Design review of an antibody Fv against a Paenibacillus WYL domain-containing protein

The binder covered a surface made mostly of strands on a WYL domain-containing protein from Paenibacillus, together with a few loop residues and a little helix. That surface mixed charged, polar and nonpolar side chains. All structures and outcomes here came from computation, and none from experiment.

Target sequence: MIQNYIGRTVQIIYNDRNRKISIRTIEVRAVRDSKVKAFCLDANAPRTFNIEQIIDVELVKQRAG

Starting design: VH: QVQLVQSGAEVKKPGASVKVSCKASGYTFTGYVINWVRQAPRQGLEWMGMINLFNNEPRYAQKFKDRVTMTRDTSTSTVYMELSSLRSEDTAVYYCAREDYDTDGDKLSYWGQGTLVTVSS VL: DIVMTQTPLSLSVTPGQPASISCRSSESLVDDDGNTYLYWYLHKPGQPPQLLIYLASDRLSGVPDRFSGSGSGTDFTLKISRVEAEDVGVYYCMQYYQSPITFGGGTKVEIK

Backbone model:
């Protein structure tokens, strides 16, 4: 599922290890070993996410332009 | 075999500008972020900024924001860093560096060879 | 910005002795899943910085096992169990938990 978004910007709903739900805007770089390697636009830094902890994925609409 | 090859050393006068290139090969150019880091003589490493090649969006360290421009040329797989209004304290080795996604961790593993910029009055 | 404070400024070490370098961050470098975005580099004159340790404790492939990283939250340590001549240079900690990337001030390691 998420591997279909490599090279795309998506919003994910993420359930962290403490069961806290958050929304992250990420650029998907690679999917490997049940992990997503991404550039997180909220942190402006790379992040690794566990695939099984991603609740939902939505493609981010482009700005006009 | 990721490679980052930088342009050669430069000697500049105060007030001039320098434009350092970083040519990338061995990977899909637009899928990464390129960072620029410099080191002045007898000083530590200093981050200058980055350009997100996915969306062509630069971000600059506050110290350099009024003097630095980072750009790309996708057709040649090259990133540029231009620093204007040069001062003697801008004498440094300038590095480009890329993240590594081929192993675990979000790390700067691929570095250019460095470009010495000397600003002499 | 996250400030990285590194100690000592320099070490003079007899070959074969251990070395320990400390790094402290002004904010936690740990994300919501426990990943710690702390990195250790060795910078030798005439070469680009060389990554040794990523994610606080993971050794890059090809780095000798005498190098180890440890730490939690805001306090981090790089240890060299037996210093060798090839280990000479300036060691930097770096955070990439958030932009801007920031480095510690460096620790120069010399052989005496």

Numbering runs sequentially along each chain and follows no antibody scheme. Binder residues carry VH or VL, and residues without a chain label belong to the target. Each step mutated the incumbent, the best design up to that point.

1. With VH D104->G on the binder, predicted affinity increased relative to the starting design. This CDR-H3 aspartate had formed a salt bridge with target K37 but also lay near the like charge of target D33. Glycine only grazed K37. Elsewhere, VH Y101 gained packing against A30, and VH R59 paired with E27 while approaching the positive R29. Relief of repulsion, or a more flexible loop, may have outweighed the lost bridge. The mutation was carried forward.

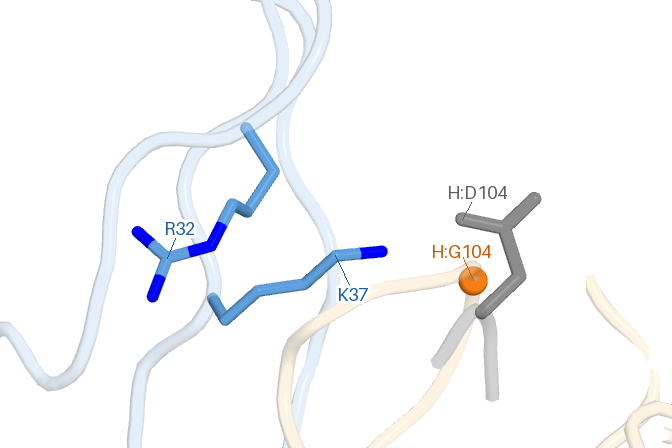
VH D104->G beside target R32 and K37, with the old side chain in gray, the new residue in orange and target residues in blue. The close-ups each come from a single predicted structure, whose polar contacts are dashed; some don't hold up in repeat predictions, and the text doesn't count them.

2. Per the model, VL Y37->E with VL Y96->F probably lowered affinity. In CDR-L1, VL Y37 had rested against R47 and hydrogen-bonded to the T48 backbone, whereas glutamate hardly reached R47 despite its complementary charge. In CDR-L3, phenylalanine kept the tyrosine's packing on P46. That made VL Y37->E the likelier cause, although the two were not separated.

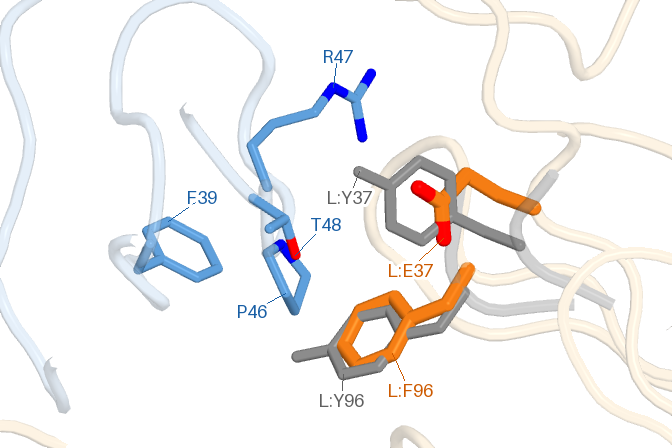
VL Y96->F and VL Y37->E with target F39, P46, R47 and T48.

3. When VH R59->D, VH G105->N and VL G34->E went into the binder, predicted affinity fell sharply. The CDR-H2 arginine's salt bridge with E27 and packing on F39 gave way to a hydrogen bond from aspartate to N44. The CDR-H3 asparagine found no lasting contact, while the CDR-L1 glutamate paired with R17. VH D102 also lost its bridge to target R32. The new charge pair apparently could not offset the losses.

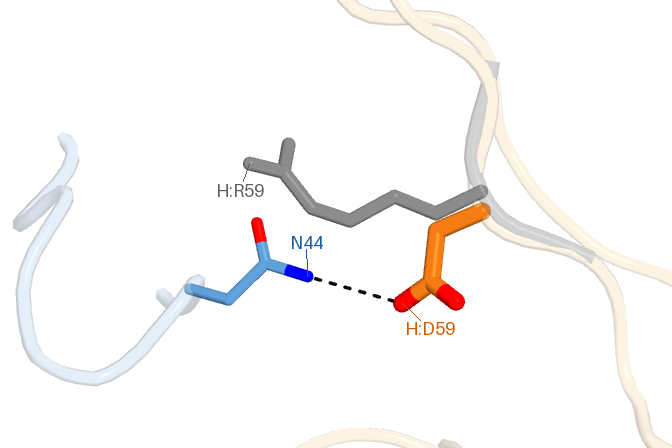
VH R59->D near target N44, with the old binder laid onto the new pose.

4. With VH R59->L and VL G34->R, modelled affinity decreased relative to the incumbent. Leucine gave up the E27 and F39 contacts and merely brushed N44, so a hydrophobic side chain did not preserve even the arginine's packing. The new CDR-L1 arginine skimmed R17 and N18, adding positive charge near a target arginine with little evident return.

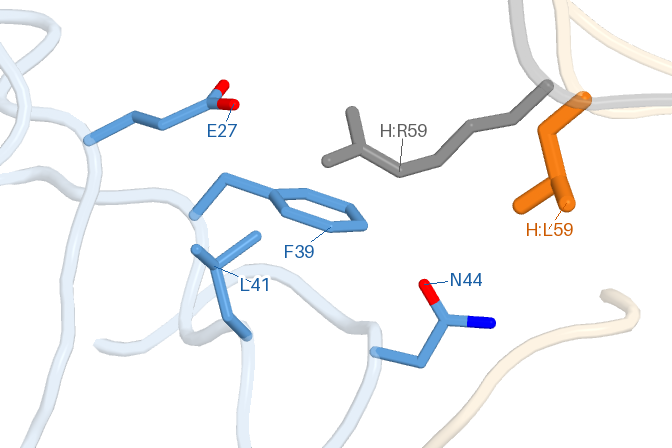
VH R59->L among target E27, F39, L41 and N44.

5. The model indicated that VL S99->D probably lowered affinity. The CDR-L3 serine had packed against N44 and hydrogen-bonded to its backbone through both side chain and main chain. Aspartate kept only a glancing contact. Farther off, the VH R59 bridge to E27 and the VH Y101 packing on A30 disappeared, so the cost may have included a wider shift in the interface.

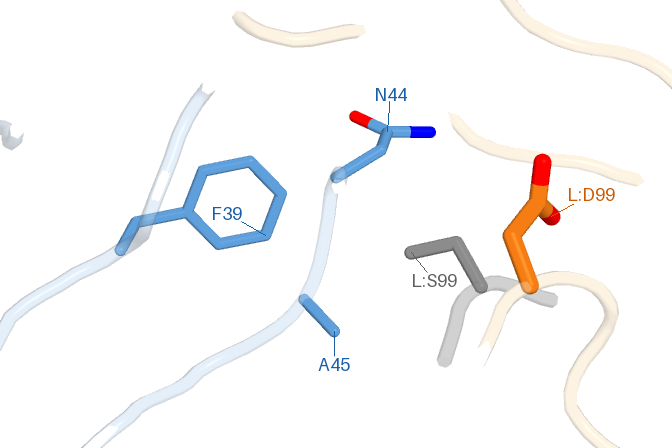
VL S99->D with target F39, N44 and A45.

6. When VH D102->W and VL S99->N were introduced, predicted affinity fell. Tryptophan in CDR-H3 exchanged a salt bridge with R32 for packing across A30, V31, R32 and K37. Asparagine retained only the main-chain hydrogen bond with N44. Broader packing on this basic patch seemingly did not repay what the pair gave up.

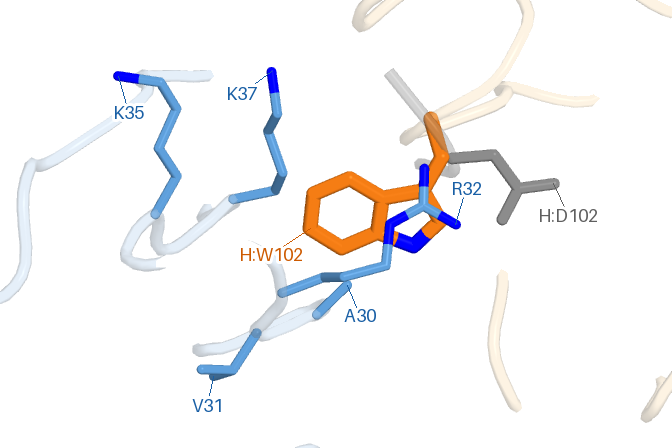
VH D102->W with target A30, V31, R32, K35 and K37.

7. With VL D31->T, VL G34->L and VL Y37->F, all in CDR-L1, computed affinity decreased greatly. Threonine still lay against R47, and leucine made no stable contact. Phenylalanine, lacking the tyrosine hydroxyl, lost the hydrogen bond to the T48 backbone and packed on P46 instead of R47. VL D32 lost its salt bridge with R24, and VH Y101 came away from K37, so the missing hydroxyl may have been only part of the cause.

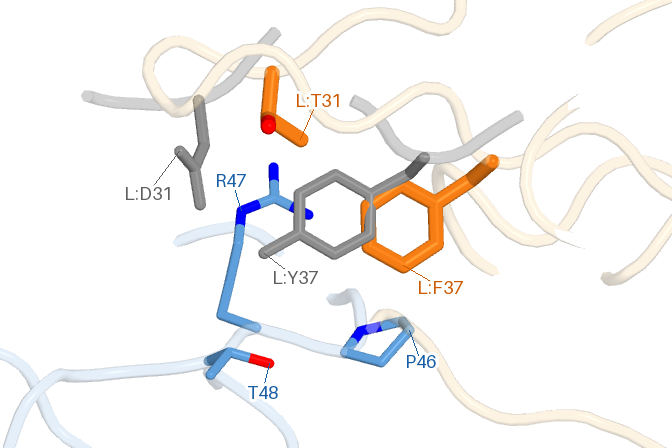
VL Y37->F and VL D31->T beside target P46, R47 and T48.

8. Per the model, VH Y101->I with VL Y97->E probably lowered affinity by a wide margin. The CDR-H3 tyrosine had spanned R29, A30 and K37, but the shorter isoleucine reached only R29. The CDR-L3 glutamate kept the backbone hydrogen bond to R47 and replaced ring packing with a salt bridge, while VL Y37 lost its bond to T48. Flat aromatic rings may suit these long basic side chains better than either replacement did.

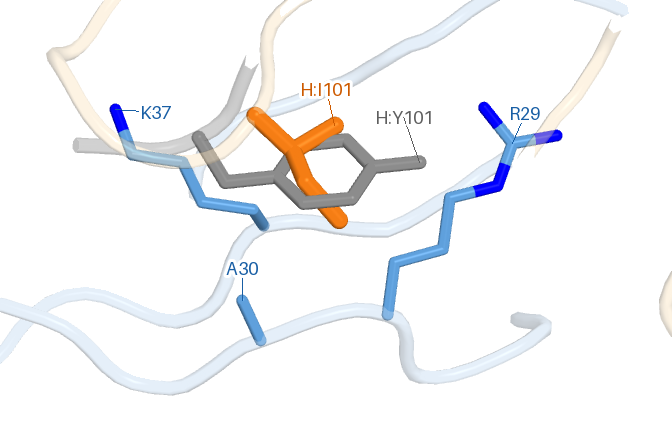
VH Y101->I with target R29, A30 and K37.

9. When VH F54->Y, VL D31->N and VL S99->H were put in, predicted affinity dropped steeply. The CDR-H2 phenylalanine had covered I6, G7 and R29, whereas tyrosine met only G7, perhaps because its hydroxyl fitted poorly. Asparagine added a hydrogen bond to R47, and histidine reached F39 while keeping only the main-chain bond with N44. VL D33 lost its hold on Y14 and the R17 backbone, which may also have contributed.

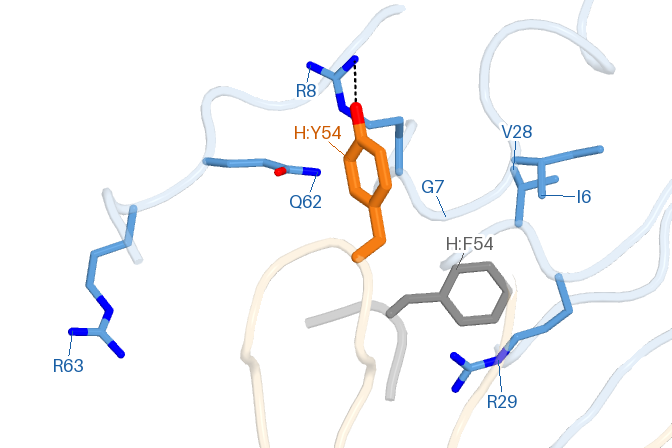
VH F54->Y among target I6, G7, R8, V28 and R29.

10. With VL Y37->I and VL Y97->W, predicted affinity ended far below the incumbent's. Tryptophan preserved both the packing and the backbone hydrogen bond at R47, but isoleucine no longer engaged R47 or T48. VL D31 also slipped off R47, and VL S99 loosened at N44. The contacts pointed toward the loss of VL Y37, without excluding a cost from the bulkier tryptophan.

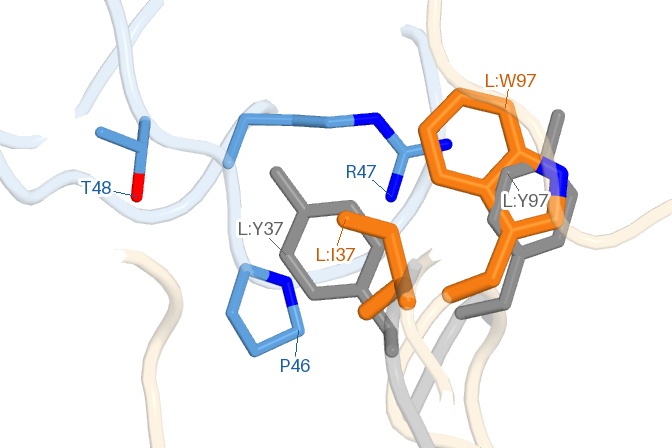
VL Y97->W and VL Y37->I with target P46, R47 and T48.

11. According to the model, VH K107->L probably left affinity about the same. The CDR-H3 lysine had no persistent partner, and leucine settled against P46. VH D106 left P46 for a salt bridge with K37, and VH Y101 gained a backbone hydrogen bond to R32. However, VL D31 and VL S99 lost packing on R47 and N44, respectively. Gains and losses appeared to cancel, and the incumbent stayed.

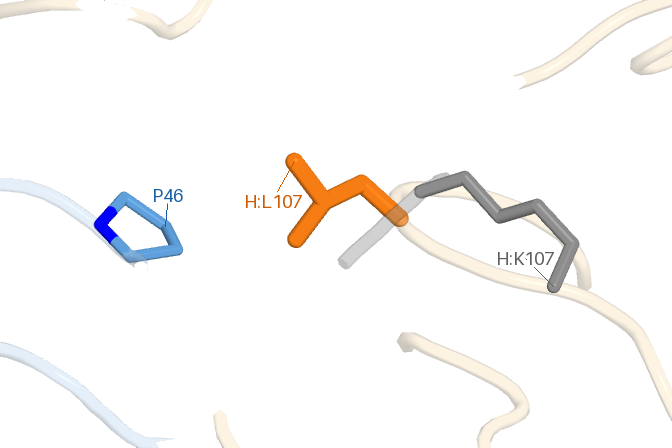
VH K107->L beside target P46.

12. When VH E99->Y, VH Y101->L and VL Y96->K entered the binder, predicted affinity fell heavily. In the incumbent, VH E99 of CDR-H3 paired with R29, VH Y101 lay across R29, A30 and K37, and VL Y96 rested on P46. The variant could not be placed reliably on the target, so no new contacts could explain the result. Removing an acid and adding a lysine near basic target residues was one plausible liability.

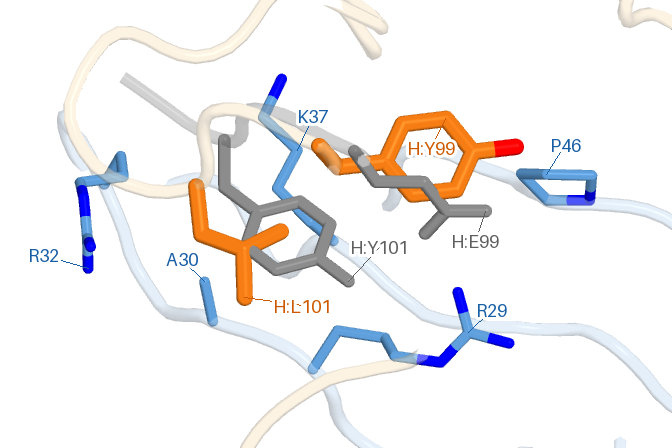
VH Y101->L and VH E99->Y near target R29, A30, R32, K37 and P46, with the variant laid onto the earlier design's pose.

13. With VH Y32->P and VH K107->L, predicted affinity increased relative to the incumbent. Proline in CDR-H1 packed against R29, where tyrosine had made no steady contact. Leucine again met P46, and VH D106 again paired with K37. VH Y101 left R29, and VH E57 no longer sat near the like charge of E27. Since leucine alone had been neutral, proline made the difference, though it may have needed leucine alongside it. Both mutations were carried forward.

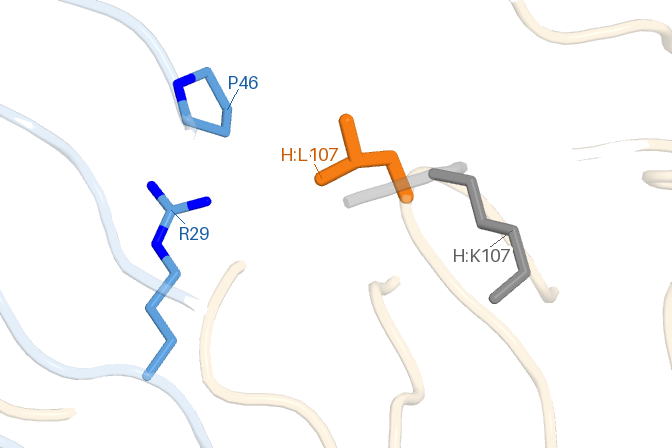
VH K107->L with target R29 and P46.

14. Per the model, VH V33->T, VH E99->D and VL S99->D together probably boosted affinity. The CDR-H1 valine and CDR-H3 glutamate had both packed on R29, the latter with a salt bridge, and their replacements scarcely touched it. VL D99 gave up the serine's hydrogen bond to the N44 backbone. VH F54 gained packing on R29, but VH M50 left F39 and VH R59 lost its bridge to E27. These contacts did not explain the gain, and VL S99->D alone had been unfavorable in step 5. All three mutations were carried forward, with none individually credited.

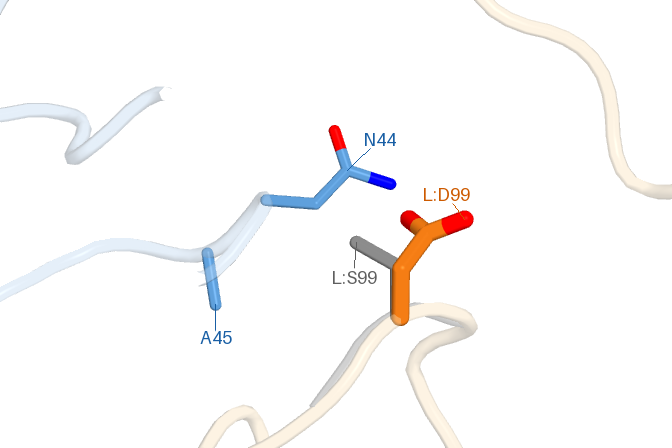
VL S99->D beside target N44 and A45.

15. When VH R59->Y, VL G34->Q and VL Y37->Q were added, expected affinity fell sharply. VH Y59 kept a hydrogen bond to N44 but lost the arginine's packing on F39. VL Q34 gained packing on R17, while VL Q37 only brushed P46 and R47 and lacked the T48 bond. VL D31 formed a salt bridge with R47, and VL D33 lost its bond to the R17 backbone. Once more, a charge pair at R47 did not rescue a variant that had lost a ring there.

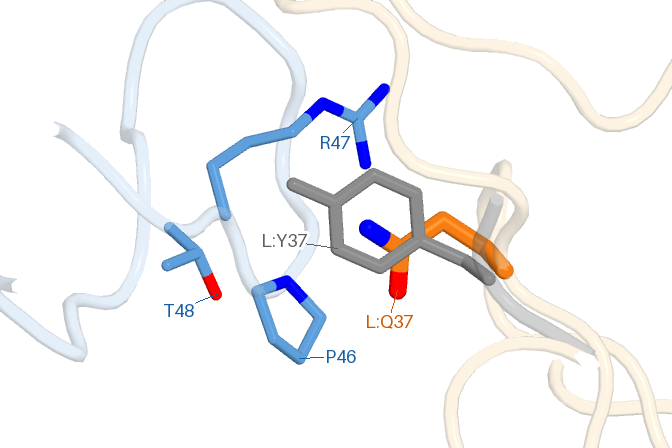
VL Y37->Q with target P46, R47 and T48.

16. With VH F54->S, VL D31->W and VL Y96->L, modelled affinity decreased greatly. The small serine abandoned the patch formed by I6, G7, E27 and R29. Tryptophan spread over R24, C40, A43, R47 and F49, but nearby VL D33 lost Y14 and the R17 backbone, possibly displaced by the added bulk. Leucine kept P46, lost A45 and made a backbone hydrogen bond to R47. Extensive new packing apparently could not replace the established contacts.

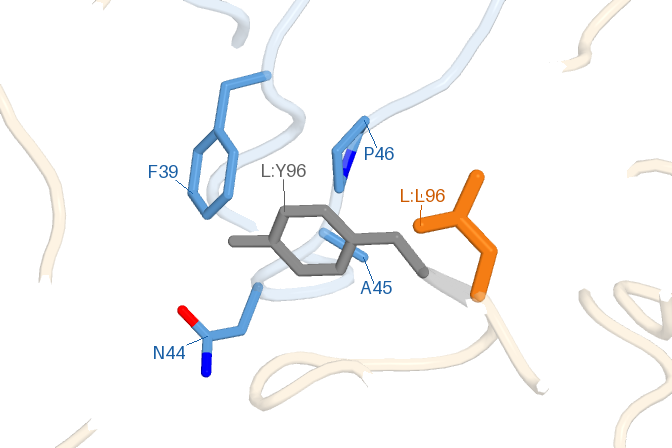
VL Y96->L among target F39, N44, A45 and P46.

17. By the model's estimate, VH P32->Y, VL L60->E and VL D99->L probably lowered affinity a great deal. The restored tyrosine barely reached R29, where proline had packed. The CDR-L2 position had no lasting contact before or after, and the CDR-L3 leucine only grazed N44. VH M50 regained F39, but VH F54 lost I6 and VH Y101 lost its backbone bond to R32. The result fitted a role for the proline without isolating it, and the incumbent stood.

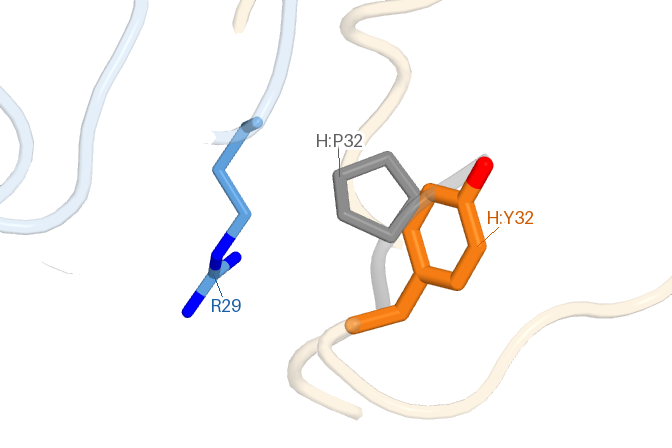
VH P32->Y beside target R29.

The best design was the one from step 14, predicted to bind far better than the start and modelled with a confident interface. It carried VH Y32->P, VH V33->T, VH E99->D, VH D104->G, VH K107->L and VL S99->D.

Final design: VH: QVQLVQSGAEVKKPGASVKVSCKASGYTFTGPTINWVRQAPRQGLEWMGMINLFNNEPRYAQKFKDRVTMTRDTSTSTVYMELSSLRSEDTAVYYCARDDYDTGGDLLSYWGQGTLVTVSS VL: DIVMTQTPLSLSVTPGQPASISCRSSESLVDDDGNTYLYWYLHKPGQPPQLLIYLASDRLSGVPDRFSGSGSGTDFTLKISRVEAEDVGVYYCMQYYQDPITFGGGTKVEIK

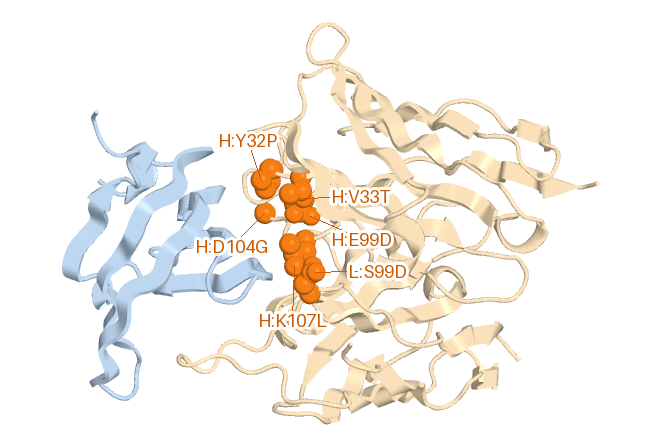
The whole final complex, with the target in pale blue, the binder in pale orange and side chains that differ from the start as orange spheres.

On the VL side, the predictions favored aromatic rings along target A45 to T48: VL Y96 on A45 and P46, and VL Y37 and VL Y97 on R47. Every replacement of VL Y37 lost the T48 backbone hydrogen bond and fared worse, although each came with other mutations. The favored designs also kept two short acidic side chains in place, VL D32 paired with R24 and VL D33 hydrogen-bonded to Y14, Q53 and the R17 backbone.

On the VH side, the predictions favored a nonpolar ring at VH F54 over I6 and G7, a tyrosine at VH Y101 across R29, A30 and K37, and a compact proline at VH P32 against R29. The long VH R59 reached F39 and N44, VH N52 hydrogen-bonded to E27, and VH D106 paired with K37. Glycine was preferred to aspartate at VH position 104, near target D33, while VH L107 covered P46 without a benefit of its own.

The predictions argued against trading these aromatic rings for smaller or charged side chains, and against changes that pulled VL D32 or VL D33 from their partners. No variant that replaced VL D31 or VL G34 improved. Most of this evidence came from combined mutations, but it favored preserving the aromatic packing and the CDR-L1 hydrogen bonds over adding bulk or salt bridges at their expense.